A nanobody against a bacterial SpoVG family protein

The starting design is a 125-residue nanobody (VHH) that sits on a patch of strands and neighbouring loops of its target, a bacterial SpoVG family protein, holding on mainly through CDR2 and CDR3. Nothing here has been tested at the bench: all structures and all effects on binding are computed predictions.

Target sequence: MKIQEITISEVQILPVRPRDGLVAFACCLLNSQISLNNIAVHVRPDGMDIRLVFPQTILPNGKKVNTFYPITKDAGEKIRHAIQEKYEELVSKMTEGNKHNR

Starting nanobody sequence: DVQLVESGGGLVQPGGSLRLSCAASGRISSHYTMGWFRQAPGKEREFVVAILSTGHIIDAVSLEGRFTISRDNAKNTVYLQINSLRPEDTAVYYCASLPPRRLLYLYEASKWDYWGQGTLVTVSS

Structure prediction before any mutation:
């Protein structure tokens, strides 16, 4: 019996001017049914992998809470991997002088 | 209905600074991306800077960091600080709002929902 895993699809990237490690925002679909938006994409100082910052809202008491985030390591890695693949694809095309968005 | 009202425009000298305000009606400010566009005579509206509901700030590369945005949620107001003003910064400056699901359209003026009437900034020598 297989455990149903999440599927991440239709990843789209909005590149931004680099600032404090932030390089882009991403969105994607969870199981083709739920849109995950406004995921911040940071490049780590060592330059190896991206790090995701999931969106937060500020409660009336000043406390910040995530609006959504993965609660398992497997889900977090699936989201990160899908976004990293698309981000690396975009960066490769920009280096070749191609501004094509997918 | 949401209404955005800009203020603070005027005549300034090159090298000067100016702070614009954008007051929003209703409950738009905490959930939407708020931003500034400008339109110089004979040109299309161009993206200047935005602040997301998360506090992230995105500015136009061509403006070299001279434009900054801040938000005061208690006053339902966003501000645009313009530094090191140049004659080419002469334009009508517009405040606008973008729902979170449309973040991919950040740089496209035609995709933003609500707009103010604009405030004129003139930079003259």

Residues are numbered sequentially along each chain, with no antibody numbering scheme. In CDR2, the binder's Leu52, His56 and Ile58 gather around target Phe25, with His56 also touching target Leu22 and Ile58 touching target Val16. Target Arg17 forms a salt bridge with binder Asp59 and rests against framework Val61. In CDR3, Leu103, Leu104, Leu106 and Tyr107 surround target Leu14. Leu103 also meets the target's Phe25 and Asn38, Leu104 meets its Gln12 and Cys27, and Tyr107 hydrogen bonds to the backbone of its Pro15. Every substitution below is made in the binder, on the running best, and is judged against that design.

The first trial, p.Asp59Gln, ranks worse than the starting design. Asp59 pairs its negative charge with target Arg17, whereas the glutamine variant cannot be placed on the target with confidence. An amide can hydrogen bond but cannot form a salt bridge, so the missing charge is a likely cause.

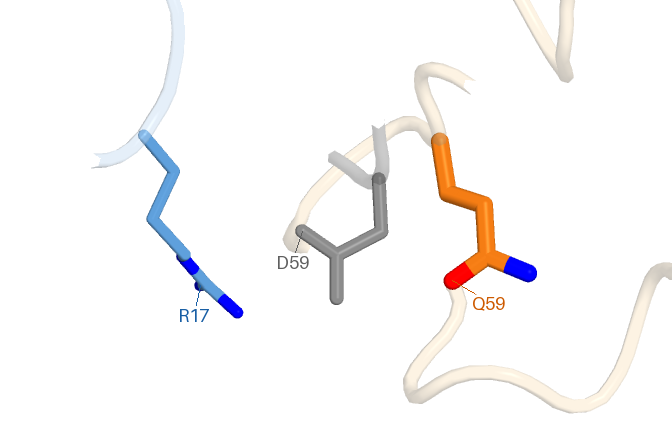
The p.Asp59Gln substitution beside target Arg17, with the old side chain gray, the new one orange and target residues blue. Each close-up shows one of several predicted models, with close polar atoms joined by dashes; the text follows the consensus of the predictions, so the two can differ.

With p.Ile57Lys in trial 2, predicted binding is essentially unchanged. Isoleucine only grazes target Arg19, and lysine does the same. Adding a positive charge near an arginine might seem costly, but the contact is probably too marginal to matter. The running best keeps Ile57.

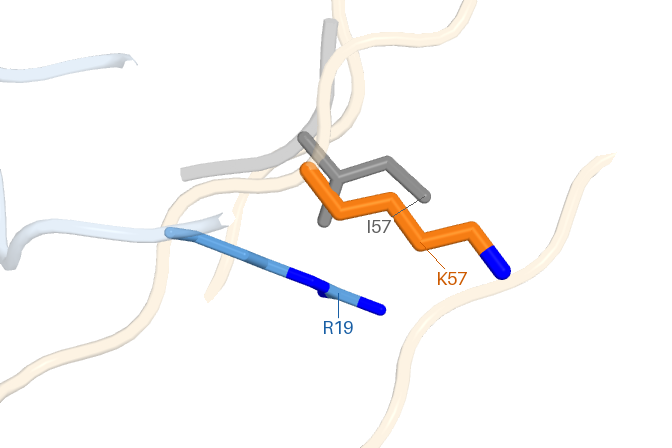
Position 57 with p.Ile57Lys, shown with target Arg19.

Trial 3 makes p.Ile58Thr, and predicted binding is reduced. Ile58 lies against target Val16 and Phe25, both nonpolar, and with threonine no reliable binding mode emerges. Threonine keeps the branched shape but is shorter and carries a hydroxyl, which suggests that this spot needs a fully hydrophobic side chain of sufficient reach.

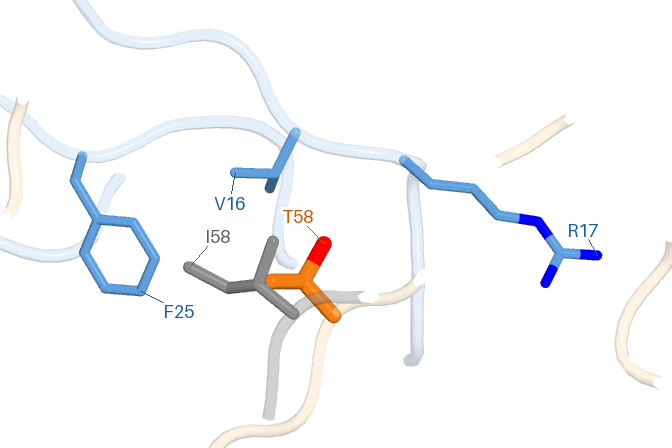
A view of p.Ile58Thr with target Val16, Arg17 and Phe25.

In trial 4, p.Asp59Gly ranks worse. The side chain that bridges to target Arg17 is gone, and the modelled complex becomes uncertain. Glycine may also loosen the loop, but the simplest reading of both glutamine and glycine is that the carboxylate matters.

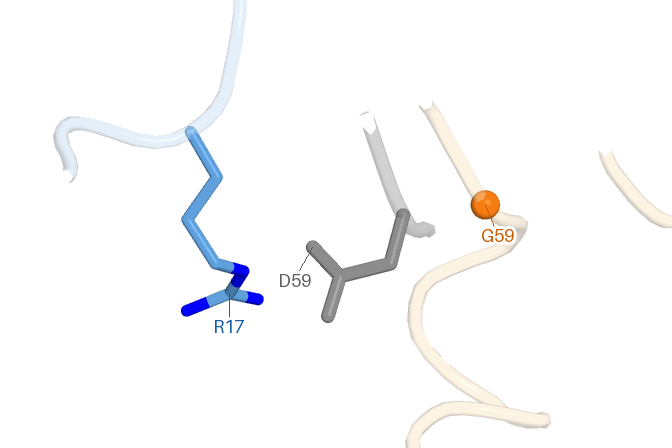
The site of p.Asp59Gly next to target Arg17.

Trial 5 combines p.Leu104Phe with p.Tyr107His, and the pair reduces predicted binding. Beforehand, Leu104 fits against target Gln12, Leu14 and Cys27, while Tyr107 covers Leu14 and bonds to the Pro15 backbone. Afterwards there is no dependable arrangement to inspect. Phenylalanine may be too bulky, or histidine too short to stand in for tyrosine, but the two effects cannot be separated.

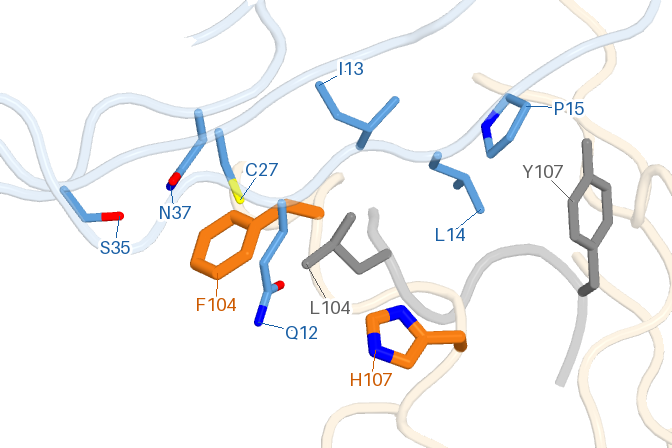
Both p.Leu104Phe and p.Tyr107His, among target residues including Gln12, Leu14, Pro15 and Cys27.

The variant in trial 6, carrying p.Pro100Ser and p.Leu104Tyr, ranks worse. Pro100 only brushes target Asn38, while Leu104 has substantial contacts, and the variant's placement is left in doubt. A ring at position 104 is common to this trial and the previous one, hinting at a poor fit for aromatics, though neither tests it alone.

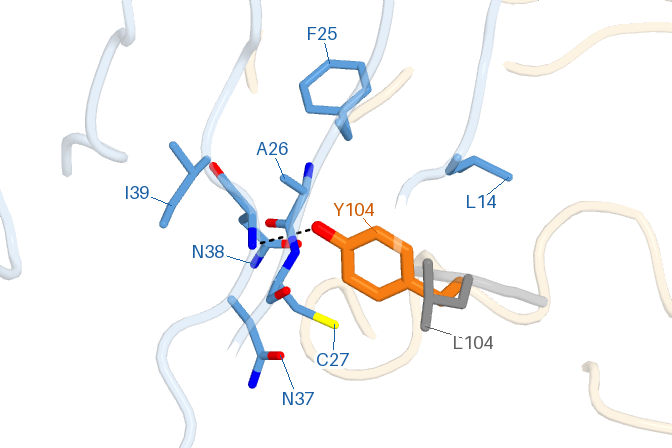
The p.Leu104Tyr substitution, with target residues including Leu14, Phe25, Cys27 and Asn38.

Predicted binding is reduced by p.Leu103Ser in trial 7. Leu103 spans target Leu14, Phe25 and Asn38, linking the patches held by the two binder loops. The serine variant finds no convincing seat, probably because a small polar side chain leaves that largely hydrophobic surface uncovered.

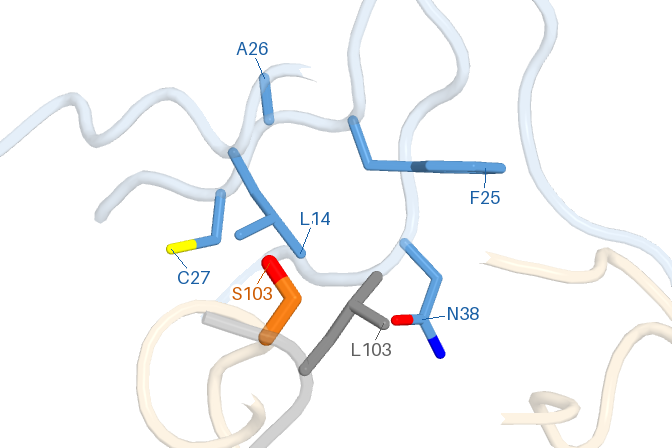
A close-up of p.Leu103Ser with target Leu14, Phe25 and Asn38 among the residues drawn.

Trial 8, p.Leu106Gly, ranks below the running best. Leu106 contributes to the nonpolar cover over target Leu14, and without it the complex is not confidently modelled. Lost packing and a more flexible CDR3 backbone are both plausible explanations.

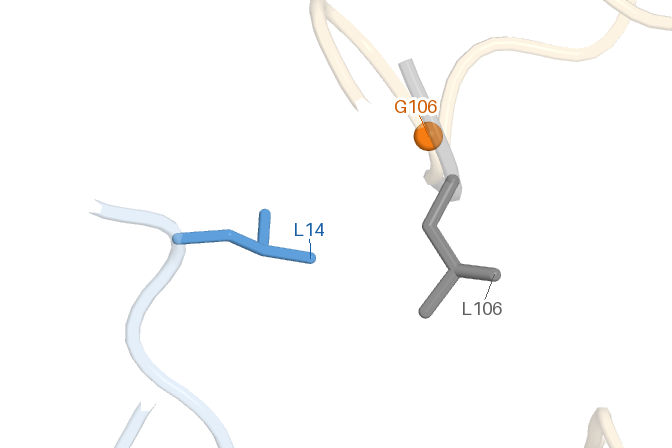
The p.Leu106Gly variant laid onto the earlier design's pose, beside target Leu14.

For p.Tyr107Val, in trial 9, predicted binding is reduced. Tyrosine both rests on target Leu14 and hydrogen bonds to the backbone of Pro15, while the valine variant has no trustworthy placement. Valine is hydrophobic but short and has no polar group, so the position seems to need tyrosine's reach, its hydroxyl, or both.

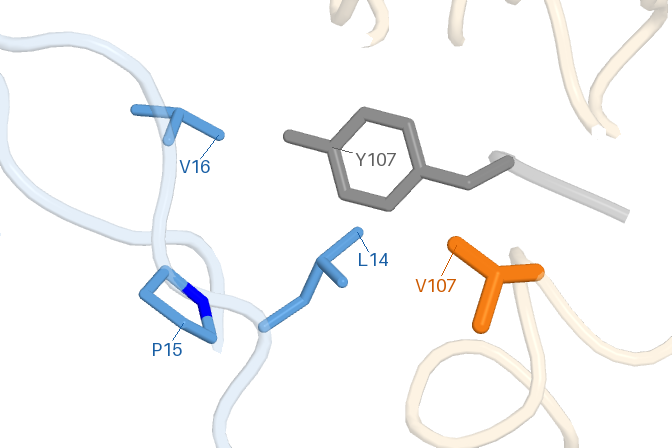
Position 107 with p.Tyr107Val, facing target Leu14, Pro15 and Val16.

Trial 10 introduces p.Leu104Met and ranks better. Methionine keeps leucine's contacts with target Gln12, Leu14 and Cys27 and extends to Ile13, Phe25 and Ala26, although binder His56 loses touch with target Leu22. A slender, flexible chain can presumably settle along these strands more closely than a branched leucine or a rigid ring. This variant becomes the running best.

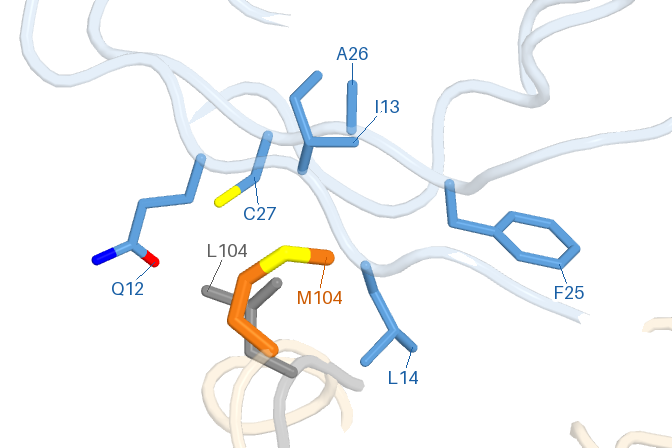
The p.Leu104Met substitution against target Gln12, Ile13, Leu14, Phe25, Ala26 and Cys27.

Together, p.Pro100Ser and p.Leu106Val improve predicted binding in trial 11. Pro100 merely skims target Asn37 and Asn38, whereas Ser100 makes a backbone hydrogen bond with Asn38. Val106 stays against target Leu14 as leucine did, so a smaller hydrophobic side chain appears sufficient there. The interface also shifts elsewhere. Binder Ile57 now packs against target Arg19 and Asp59 against Arg17, while Leu103 lets go of target Leu14, and Met104 of Phe25 and Ala26.

The new hydrogen bond is an attractive explanation, but neither substitution is tested alone, so the credit stays with the pair. Serine's presence in an improved design does add to the suspicion that Tyr104 was the problem in trial 6. Both substitutions are carried forward.

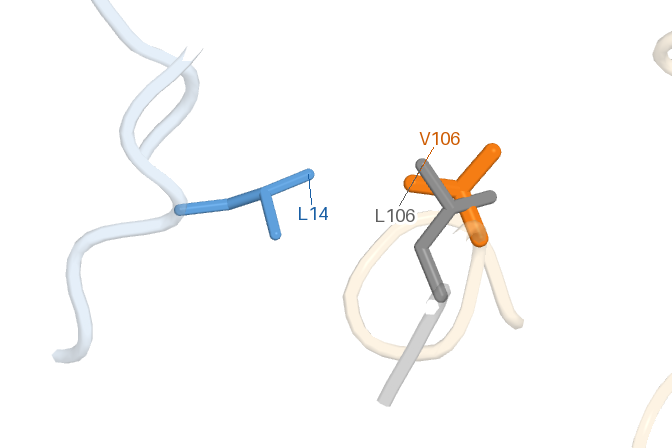
A view of p.Leu106Val with target Leu14.

In trial 12, p.Leu52Val ranks about level with the running best. Valine touches target Phe25 just as leucine does, and binder Thr54 picks up a contact with target Pro55 without evident benefit. The position seems to tolerate a modest reduction in size while remaining nonpolar. Leu52 is retained.

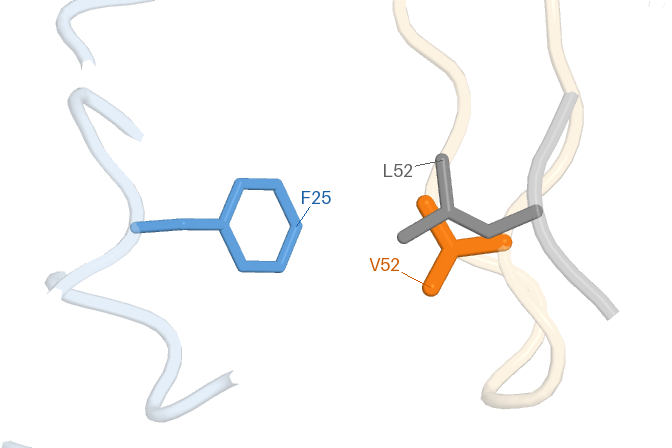
The p.Leu52Val substitution beside target Phe25.

Trial 13 makes p.Leu103Pro, and predicted binding is sharply reduced. Leu103 now rests on target Phe25 and Asn38, and the proline variant yields no credible complex. Proline lacks leucine's reach and also constrains the backbone, so it may both remove packing and distort the loop.

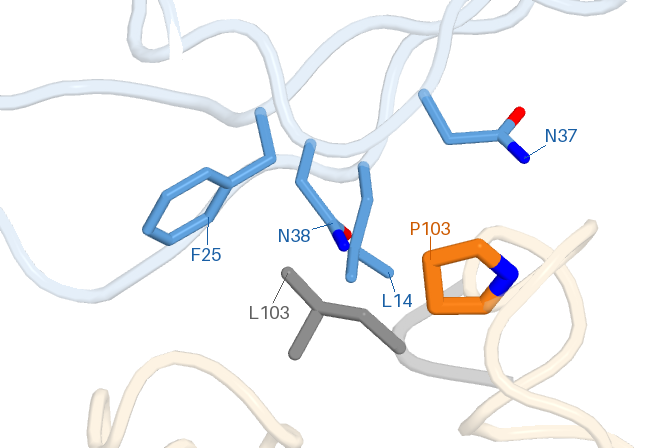
Position 103 with p.Leu103Pro, near target Leu14, Phe25, Asn37 and Asn38.

The pairing of p.Ile58Arg and p.Leu103Phe in trial 14 ranks far worse. Both original residues touch target Phe25, with Ile58 also on Val16 and Leu103 on Asn38, and the variant cannot be positioned reliably. Arginine brings a charge to a nonpolar patch close to target Arg17, and phenylalanine brings extra bulk. Either could be responsible.

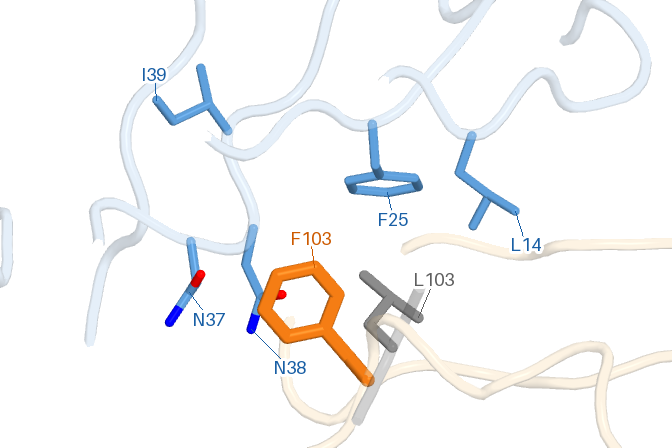
The p.Leu103Phe substitution, with the variant laid onto the earlier design's pose, near target Leu14, Phe25 and Asn38.

With p.His56Tyr in trial 15, predicted binding is improved. Histidine at this stage touches only target Phe25. Tyrosine keeps that contact, recovers Leu22, and reaches Ala40 and His42, forming a hydrogen bond with the latter. The site offers a hydrophobic surface with a polar partner at its edge, which appears well matched to a ring tipped with a hydroxyl. Tyr56 joins the running best.

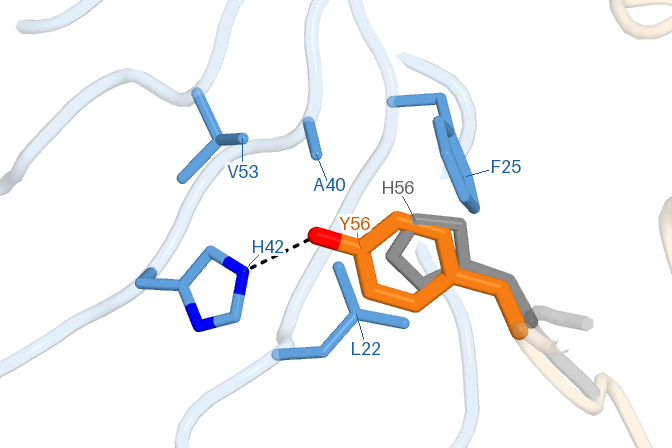
A close-up of p.His56Tyr with target Leu22, Phe25, Ala40, His42 and Val53.

Trial 16, p.Leu103Tyr with p.Tyr107Asp, ranks far below the running best. Leu103 normally lies on target Phe25 and Asn38, and Tyr107 engages Leu14 and the Pro15 backbone, but with both replaced no well-defined binding mode remains. A large ring at position 103 or a short charged group beside target Leu14 could each do harm. The blame cannot be divided, though both positions have also suffered from single substitutions.

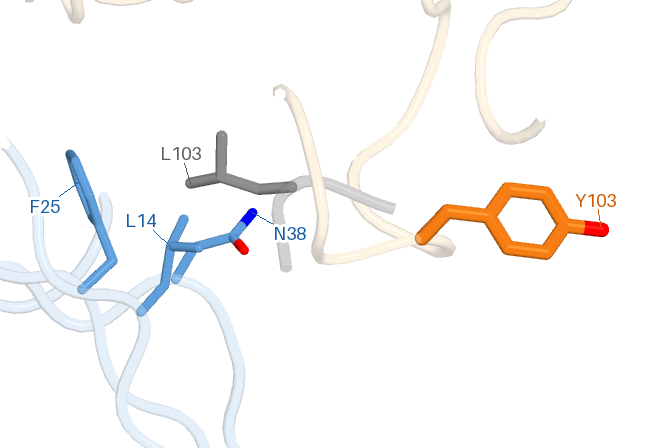
The p.Leu103Tyr substitution, with the variant laid onto the earlier design's pose, near target Leu14, Phe25 and Asn38.

In trial 17, p.Tyr56Glu reduces predicted binding. Tyrosine's packing against target Leu22, Phe25, Ala40 and His42 dwindles to a glancing touch on Phe25, and the hydrogen bond disappears. Glutamate could in principle pair with a histidine, but it does not do so here, and it probably suits the nonpolar surroundings poorly.

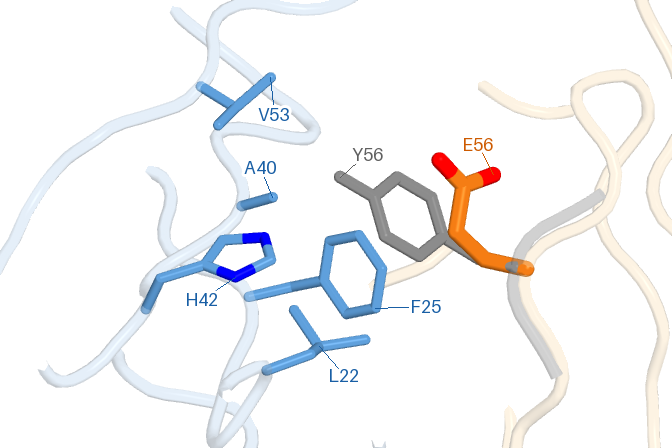
Position 56 with p.Tyr56Glu, facing target Leu22, Phe25, Ala40, His42 and Val53.

Trial 18 makes p.Tyr56Trp, which ranks worse. Tryptophan still lies against target Leu22, Phe25 and His42, but gives up the Ala40 contact and the hydrogen bond to His42. Compared across histidine, glutamate and tryptophan, tyrosine's advantage seems to come from its shape and the placement of its hydroxyl, rather than from ring size alone.

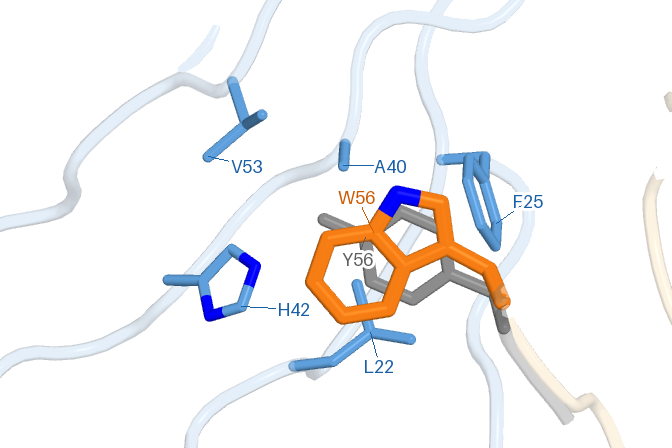
The p.Tyr56Trp substitution among target Leu22, Phe25, Ala40, His42 and Val53.

The best design overall is that of trial 15, carrying p.His56Tyr, p.Pro100Ser, p.Leu104Met and p.Leu106Val. It ranks far better than the starting design, although confidence in its predicted interface is only moderate. In this model, binder Asp59 forms salt bridges with both Arg17 and Arg19 of the target.

Final nanobody sequence: DVQLVESGGGLVQPGGSLRLSCAASGRISSHYTMGWFRQAPGKEREFVVAILSTGYIIDAVSLEGRFTISRDNAKNTVYLQINSLRPEDTAVYYCASLPSRRLMYVYEASKWDYWGQGTLVTVSS

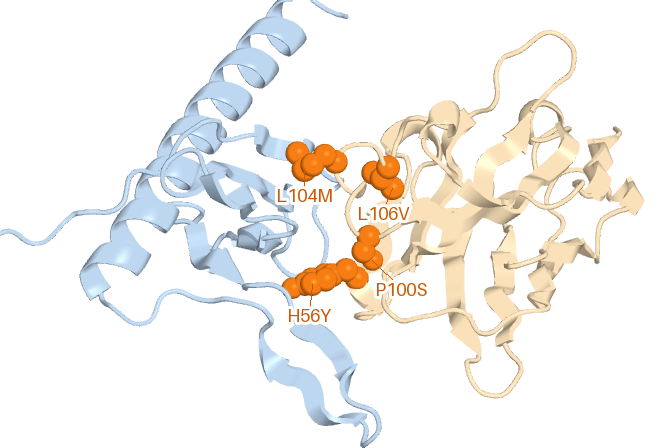
The whole final complex, with the target pale blue, the binder pale orange and the side chains that differ from the start as orange spheres.

The predictions favor a binder that covers target Leu14 and Phe25 with well-fitted hydrophobic side chains and anchors the edges with polar contacts. Around Phe25, they favor binder Ile58 and Leu103, leucine or valine at 52, and tyrosine at 56, where it can also hydrogen bond to target His42. Around Leu14, they favor flexible methionine at 104, an aliphatic residue at 106, and Tyr107 with its bond to the Pro15 backbone. Val106 is supported as a pair with Ser100, which engages target Asn38. Binder position 59 is best left as aspartate facing the target's arginines, while position 57 appears tolerant on the evidence of one substitution.

The changes to avoid are neutralizing Asp59, putting small polar residues at 58 or 103, placing proline at 103, stripping down the side chains at 106 or 107, and exchanging Tyr56 for glutamate or tryptophan. Aromatics at 103 and 104 and arginine at 58 also look unfavorable in the predictions, with the caution that each was seen only alongside another substitution.